# Side-chain substitutions in a minibinder against an Immunity protein 30 domain-containing protein

The target is an Immunity protein 30 domain-containing protein from Cyanobacteriota.

Target sequence: MNQNNLLATLQENRLMQTEEQVTNFENALAEIAENPDENNLSAYHLILDDQCQQPEVMFSLIHFLESFDIEKQITAFIHVVPQLMITAPEWTRIIHNRILNDVSACGVYYQGLELIKRKNPHHFIYDLLEESVINQINYHIEGPRGILVGESPSLKRLQVNEVKK

Starting binder sequence: MTERERALEYKDQFKGIILLFLEYKYERKNLTIEEYREIVRALLEIYKDQLPGIDLDDLVEEIIEEFQERMS

All structures and binding effects here are computed rather than measured, and they may be mistaken.

## 1. Tyr10 to Val

Changing Tyr10 to Val in the starting binder is predicted to impair binding severely. From the binder's first helix, tyrosine hydrogen-bonds to the backbone of target Leu100 and rests against Leu100, Val103 and Cys106. The shorter valine has no hydroxyl and reaches only Val103. Binder Arg6 also loses target Val103, and binder Arg28 loses its hydrogen bond to the target's Pro121 backbone. The starting design remains the current lead.

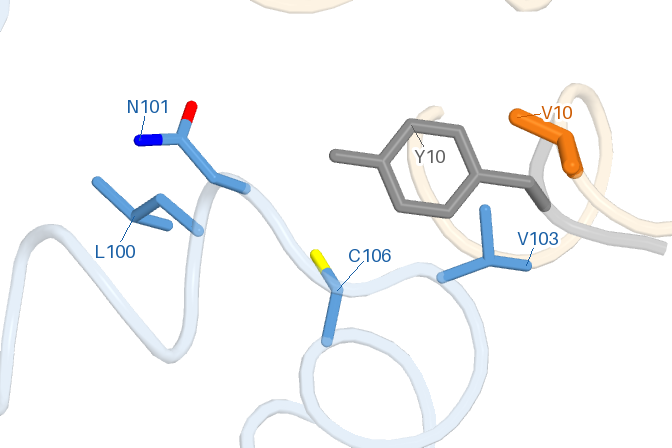
Tyr10 to Val, with the old side chain in gray, the new one in orange, and target Leu100, Asn101, Val103 and Cys106 in blue. Dashes in these pictures mark polar contacts in a single prediction; the text counts only contacts that most of the models share.

## 2. Phe21 to Ile

For Phe21 to Ile, the predicted call is binding much weakened relative to the current lead. Further along the first helix, phenylalanine lies against target Leu129, Glu130 and Val133, whereas the variant cannot be placed reliably on the target. Isoleucine is also hydrophobic, which suggests that the ring's size and shape matter.

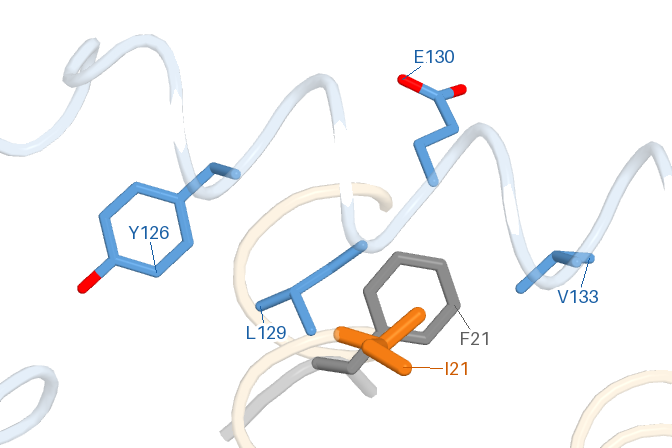
Phe21 to Ile, with target Tyr126, Leu129, Glu130 and Val133.

## 3. Ile17 to Arg

On this prediction, Ile17 to Arg would make binding far weaker. The first-helix isoleucine sits against target Tyr110 and Leu113, and with arginine no dependable binding arrangement emerges. A long, charged side chain is presumably costly to bury against this nonpolar patch.

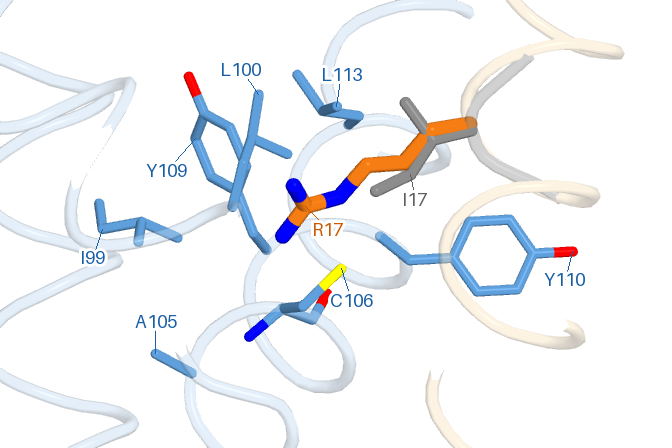
Ile17 to Arg, overlaid on the earlier design's pose, with target residues including Tyr109, Tyr110 and Leu113.

## 4. Tyr10 to Glu

Introducing Tyr10 to Glu into the binder is expected to make binding much weaker. The variant's position on the target is uncertain, so its contacts cannot be read. Glutamate would replace the ring beside target Leu100, Val103 and Cys106 with a negative charge, likely a poor match for those residues.

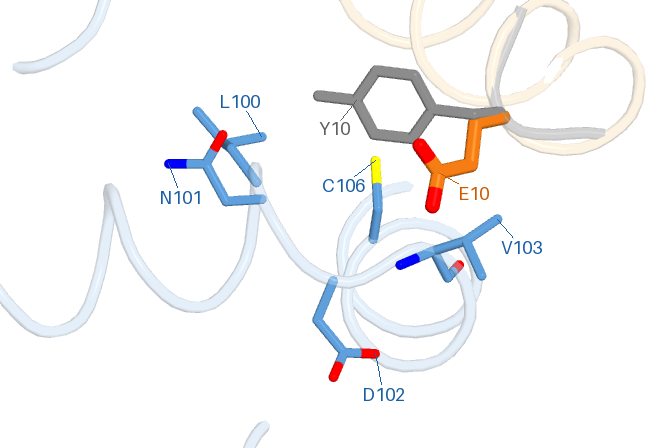
Tyr10 to Glu, overlaid on the earlier design's pose, near target Leu100, Asp102, Val103 and Cys106.

## 5. Tyr10 to Thr

The Tyr10 to Thr variant, built from the current lead, is predicted to be by far the weaker binder. It finds no convincing placement. Threonine retains a hydroxyl, but is probably too short to reproduce tyrosine's hydrogen bond to target Leu100 or to cover the same surface.

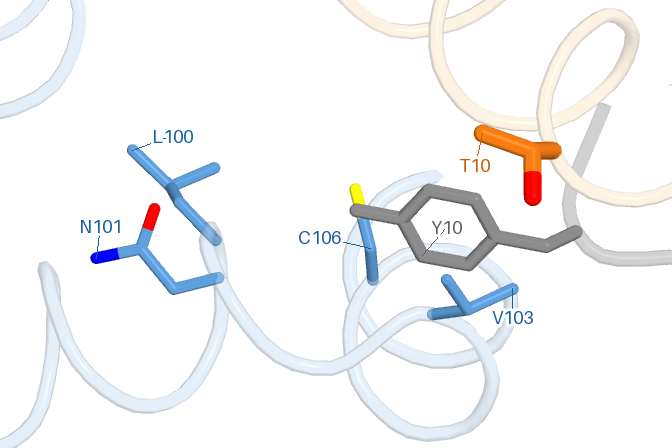
Tyr10 to Thr, with target Leu100, Asn101, Val103 and Cys106.

## 6. Gly16 to Tyr

Gly16 to Tyr is predicted to impair binding greatly. This first-helix glycine only grazes target Tyr110, which might seem to leave room for a side chain, yet the variant has no reliable modelled complex. The ring may be too bulky to let the helix sit as it does with glycine.

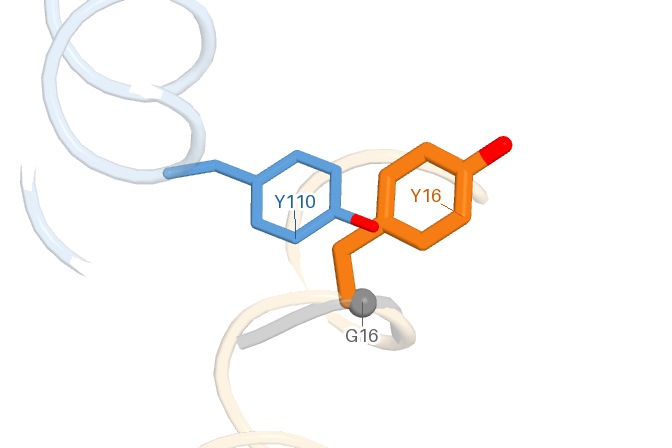
Gly16 to Tyr, overlaid on the earlier design's pose, beside target Tyr110.

## 7. Phe21 to Gln

The computed call on Phe21 to Gln is a large weakening relative to the current lead. No trustworthy bound position remains. Glutamine could in principle hydrogen-bond to target Glu130, but a flexible amide seems a poor replacement for the ring against target Leu129 and Val133.

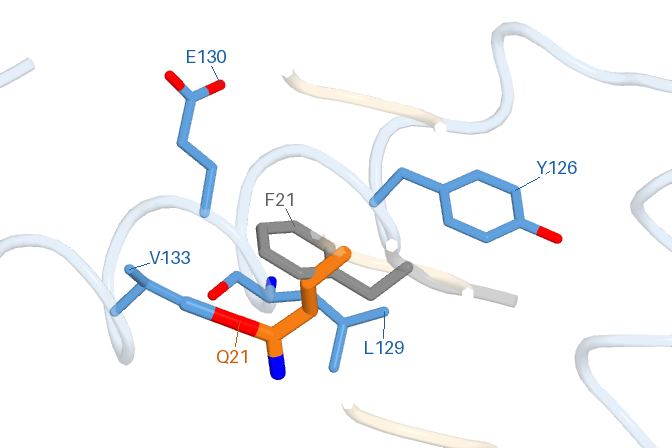
Phe21 to Gln, with target Tyr126, Leu129, Glu130 and Val133.

## 8. Tyr10 to Asp

As modelled, Tyr10 to Asp would make binding far weaker. How the variant meets the target is unresolved. A short carboxylate offers little nonpolar surface to target Val103 and Cys106 and cannot donate a hydrogen bond to the Leu100 backbone, and either shortcoming could contribute.

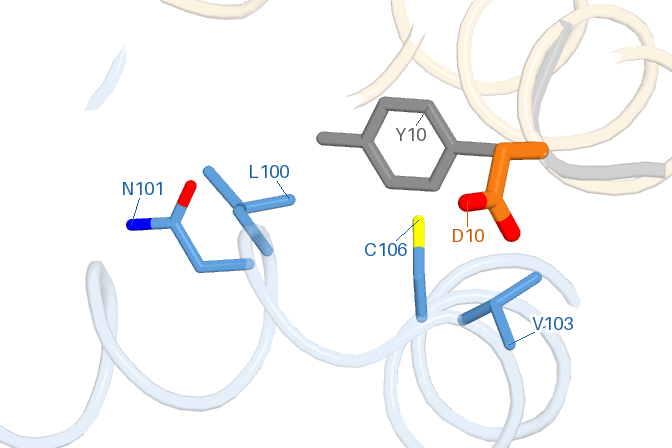
Tyr10 to Asp, overlaid on the earlier design's pose, near target Leu100, Val103 and Cys106.

## 9. Tyr10 to Ile

Putting Tyr10 to Ile into the binder should make predicted binding much weaker. Isoleucine suits the nonpolar character of target Leu100 and Val103, but the variant does not dock convincingly. Hydrophobicity alone appears insufficient without tyrosine's reach, ring or hydroxyl.

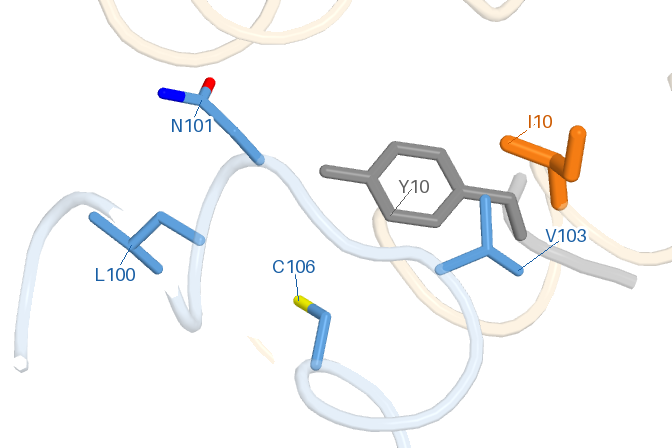
Tyr10 to Ile, with target Leu100, Asn101, Val103 and Cys106.

## 10. Tyr10 to Ala

Built from the current lead, the Tyr10 to Ala variant is computed to be much the weaker binder. Alanine just brushes target Val103, giving up Cys106 and both the packing and the hydrogen bond at Leu100. A methyl group adds neither bulk nor charge, so the loss of tyrosine's interactions is the likely cause. The starting design is still the current lead.

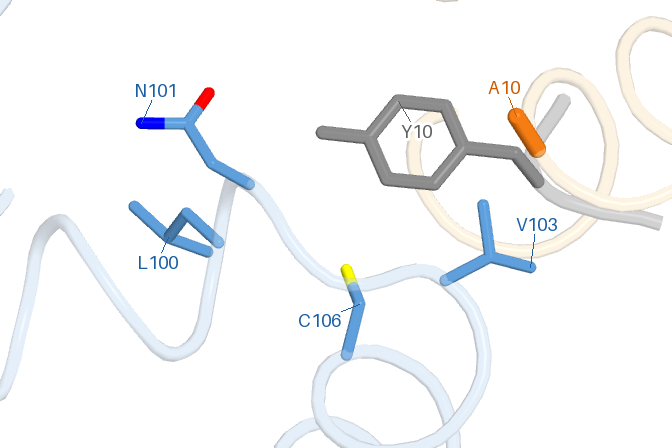
Tyr10 to Ala, with target Leu100, Asn101, Val103 and Cys106.

## 11. Glu35 to Val

Glu35 to Val is predicted to improve binding greatly. On the binder's second helix, glutamate lies against target Ser154 and Arg157 and forms a salt bridge with the arginine, while valine makes no consistent target contact. The contacts therefore do not explain the gain. One possibility is that the salt bridge does not repay the cost of drawing a charge partly out of water. This variant becomes the current lead, and Val35 is carried forward.

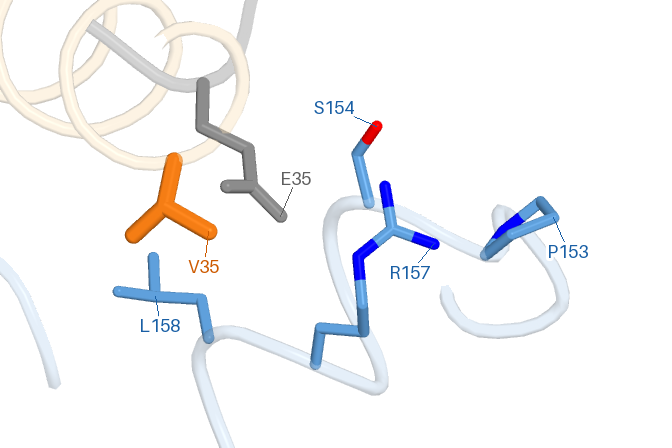
Glu35 to Val, with target Pro153, Ser154, Arg157 and Leu158.

## 12. Phe21 to Ile

With Val35 present, the predicted call for Phe21 to Ile is binding sharply weakened relative to the current lead. Phenylalanine here touches target Tyr126, Leu129 and Glu130; isoleucine meets Leu129 and Val133, and the binder shifts.

Binder Tyr10 gains hydrogen bonds to the target backbone at Asn101, Asp102 and Val103. However, binder Phe14 leaves target Leu100, binder Leu20 leaves target Glu114, and binder Arg28 loses its bond to the target's Pro121 backbone. The new hydrogen bonds apparently cannot make up for the fit the ring provides, and Phe21 stays.

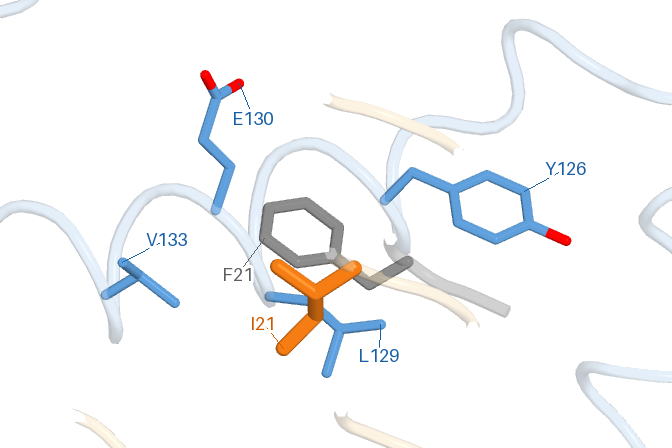
Phe21 to Ile, beside target Tyr126, Leu129, Glu130 and Val133.

## 13. Gly16 to Tyr

On this prediction, Gly16 to Tyr would make the Val35 lead bind far more weakly. Where glycine scarcely reaches target Tyr110, tyrosine presses against Cys106, Gly107 and Tyr110. The binder moves, and its Arg28 loses the hydrogen bond to the target's Pro121 backbone. The ring seems to gain its contacts by displacing the helix, so Gly16 is kept.

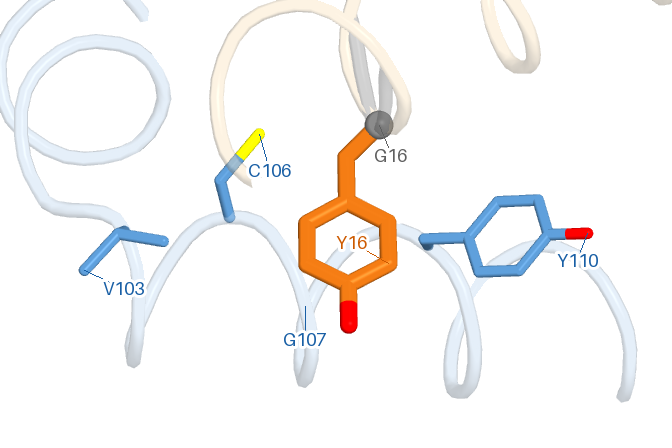
Gly16 to Tyr, with the old binder overlaid on the new pose, near target Val103, Cys106, Gly107 and Tyr110.

## 14. Ile17 to Leu

Adding the Ile17 to Leu substitution is expected to make binding weaker. Leucine keeps isoleucine's contact with target Tyr110 but loses Leu113. Elsewhere, binder Lys29 picks up target Glu162, while binder Gln50 loses a hydrogen bond to the target's Asn101 backbone. The two side chains are isomers, so branching probably decides the fit. Ile17 stays.

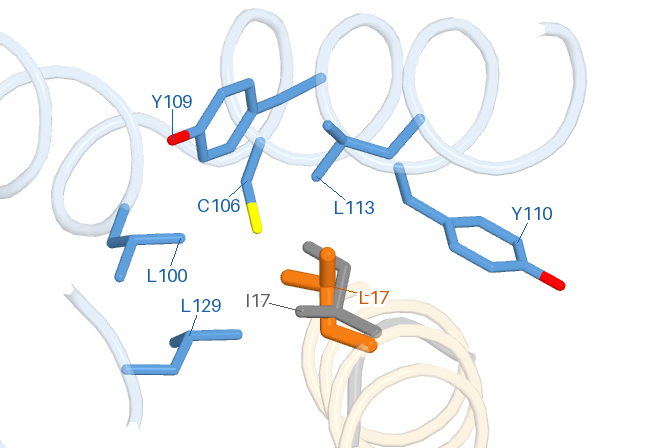
Ile17 to Leu, with target residues including Tyr109, Tyr110, Leu113 and Leu129.

## 15. Ala42 to Trp

The Ala42 to Trp variant is built from the current lead and is predicted to be the stronger binder. On the second helix, alanine touches target Val133, Gln136 and Ile137. Tryptophan keeps Gln136 and Ile137 and extends to His140, although Val133 drops out of its contacts in this model. Binder Ile39 also loses Val133, and binder Phe14 loses target Cys106. The broad indole plausibly covers enough of the target helix to outweigh those losses. Trp42 joins Val35 in the current lead.

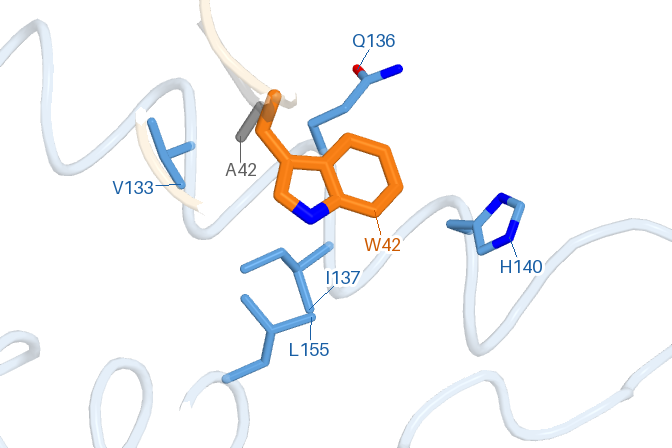
Ala42 to Trp, with target Val133, Gln136, Ile137, His140 and Leu155.

## 16. Gln13 to Ser

Gln13 to Ser is predicted to improve binding. The first-helix glutamine lies against target Cys106 and Gly107 and hydrogen-bonds to the Gly107 backbone. Serine keeps only Cys106, while the neighbouring binder Phe14 regains its own contact with that cysteine. A smaller side chain may let the helix settle more snugly, offsetting the lost hydrogen bond. Ser13 is carried into the current lead.

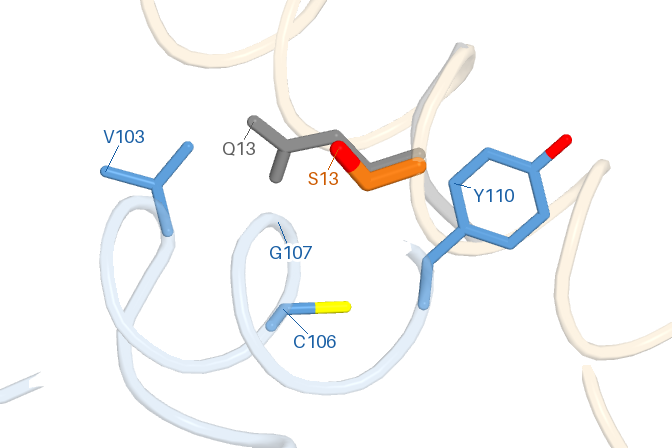
Gln13 to Ser, with target Val103, Cys106, Gly107 and Tyr110.

## The final design and what the predictions favor

The best design overall combines Gln13 to Ser, Glu35 to Val and Ala42 to Trp. It is predicted to bind far better than the starting binder, and its interface is modelled with confidence.

Final binder sequence: MTERERALEYKDSFKGIILLFLEYKYERKNLTIEVYREIVRWLLEIYKDQLPGIDLDDLVEEIIEEFQERMS

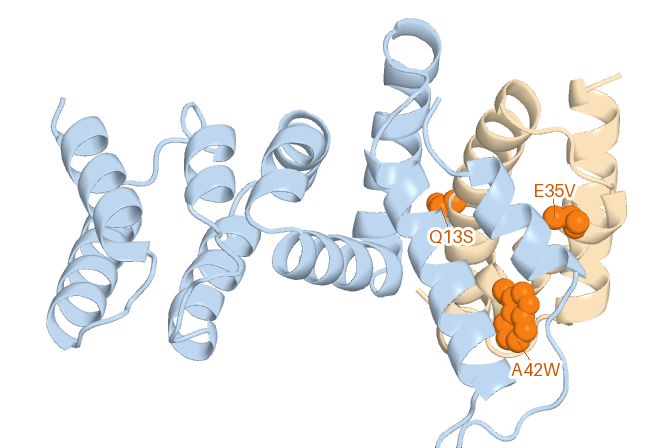
The whole final complex, with the target in pale blue, the binder in pale orange, and side chains that differ from the start as orange spheres.

The predictions favor a first helix anchored by closely fitting side chains at binder positions 10, 17 and 21. Position 10 wants tyrosine, which covers target Leu100, Val103 and Cys106 and bonds to the Leu100 backbone. Small, branched and acidic replacements all fare much worse, though none cleanly separates the ring's role from the hydroxyl's. Position 17 prefers isoleucine beside target Tyr110, with leucine worse and arginine far worse. Position 21 prefers phenylalanine over isoleucine or glutamine against target Tyr126, Leu129 and Glu130.

Between these anchors, small residues are favored: serine over glutamine at binder position 13, and glycine over tyrosine at 16. The second helix does accept bulk at position 42, where tryptophan spans target Val133, Gln136, Ile137 and His140 in the final model. At binder position 35, valine is favored over glutamate for reasons the contacts leave open.

Other modelled contacts are untested by substitution. They include binder Leu20 against target Tyr110 and Leu113, a salt bridge from binder Lys25 to target Glu130, and hydrogen bonds from binder Tyr24 and Tyr47 to target His122 and Asn97, respectively.

The predictions argue against shrinking the aromatic anchors, placing charge at binder positions 10 or 17, and crowding position 16. They also caution against judging a variant by its polar contacts alone, since predicted binding can improve when a salt bridge or hydrogen bond is lost and fall when new hydrogen bonds appear.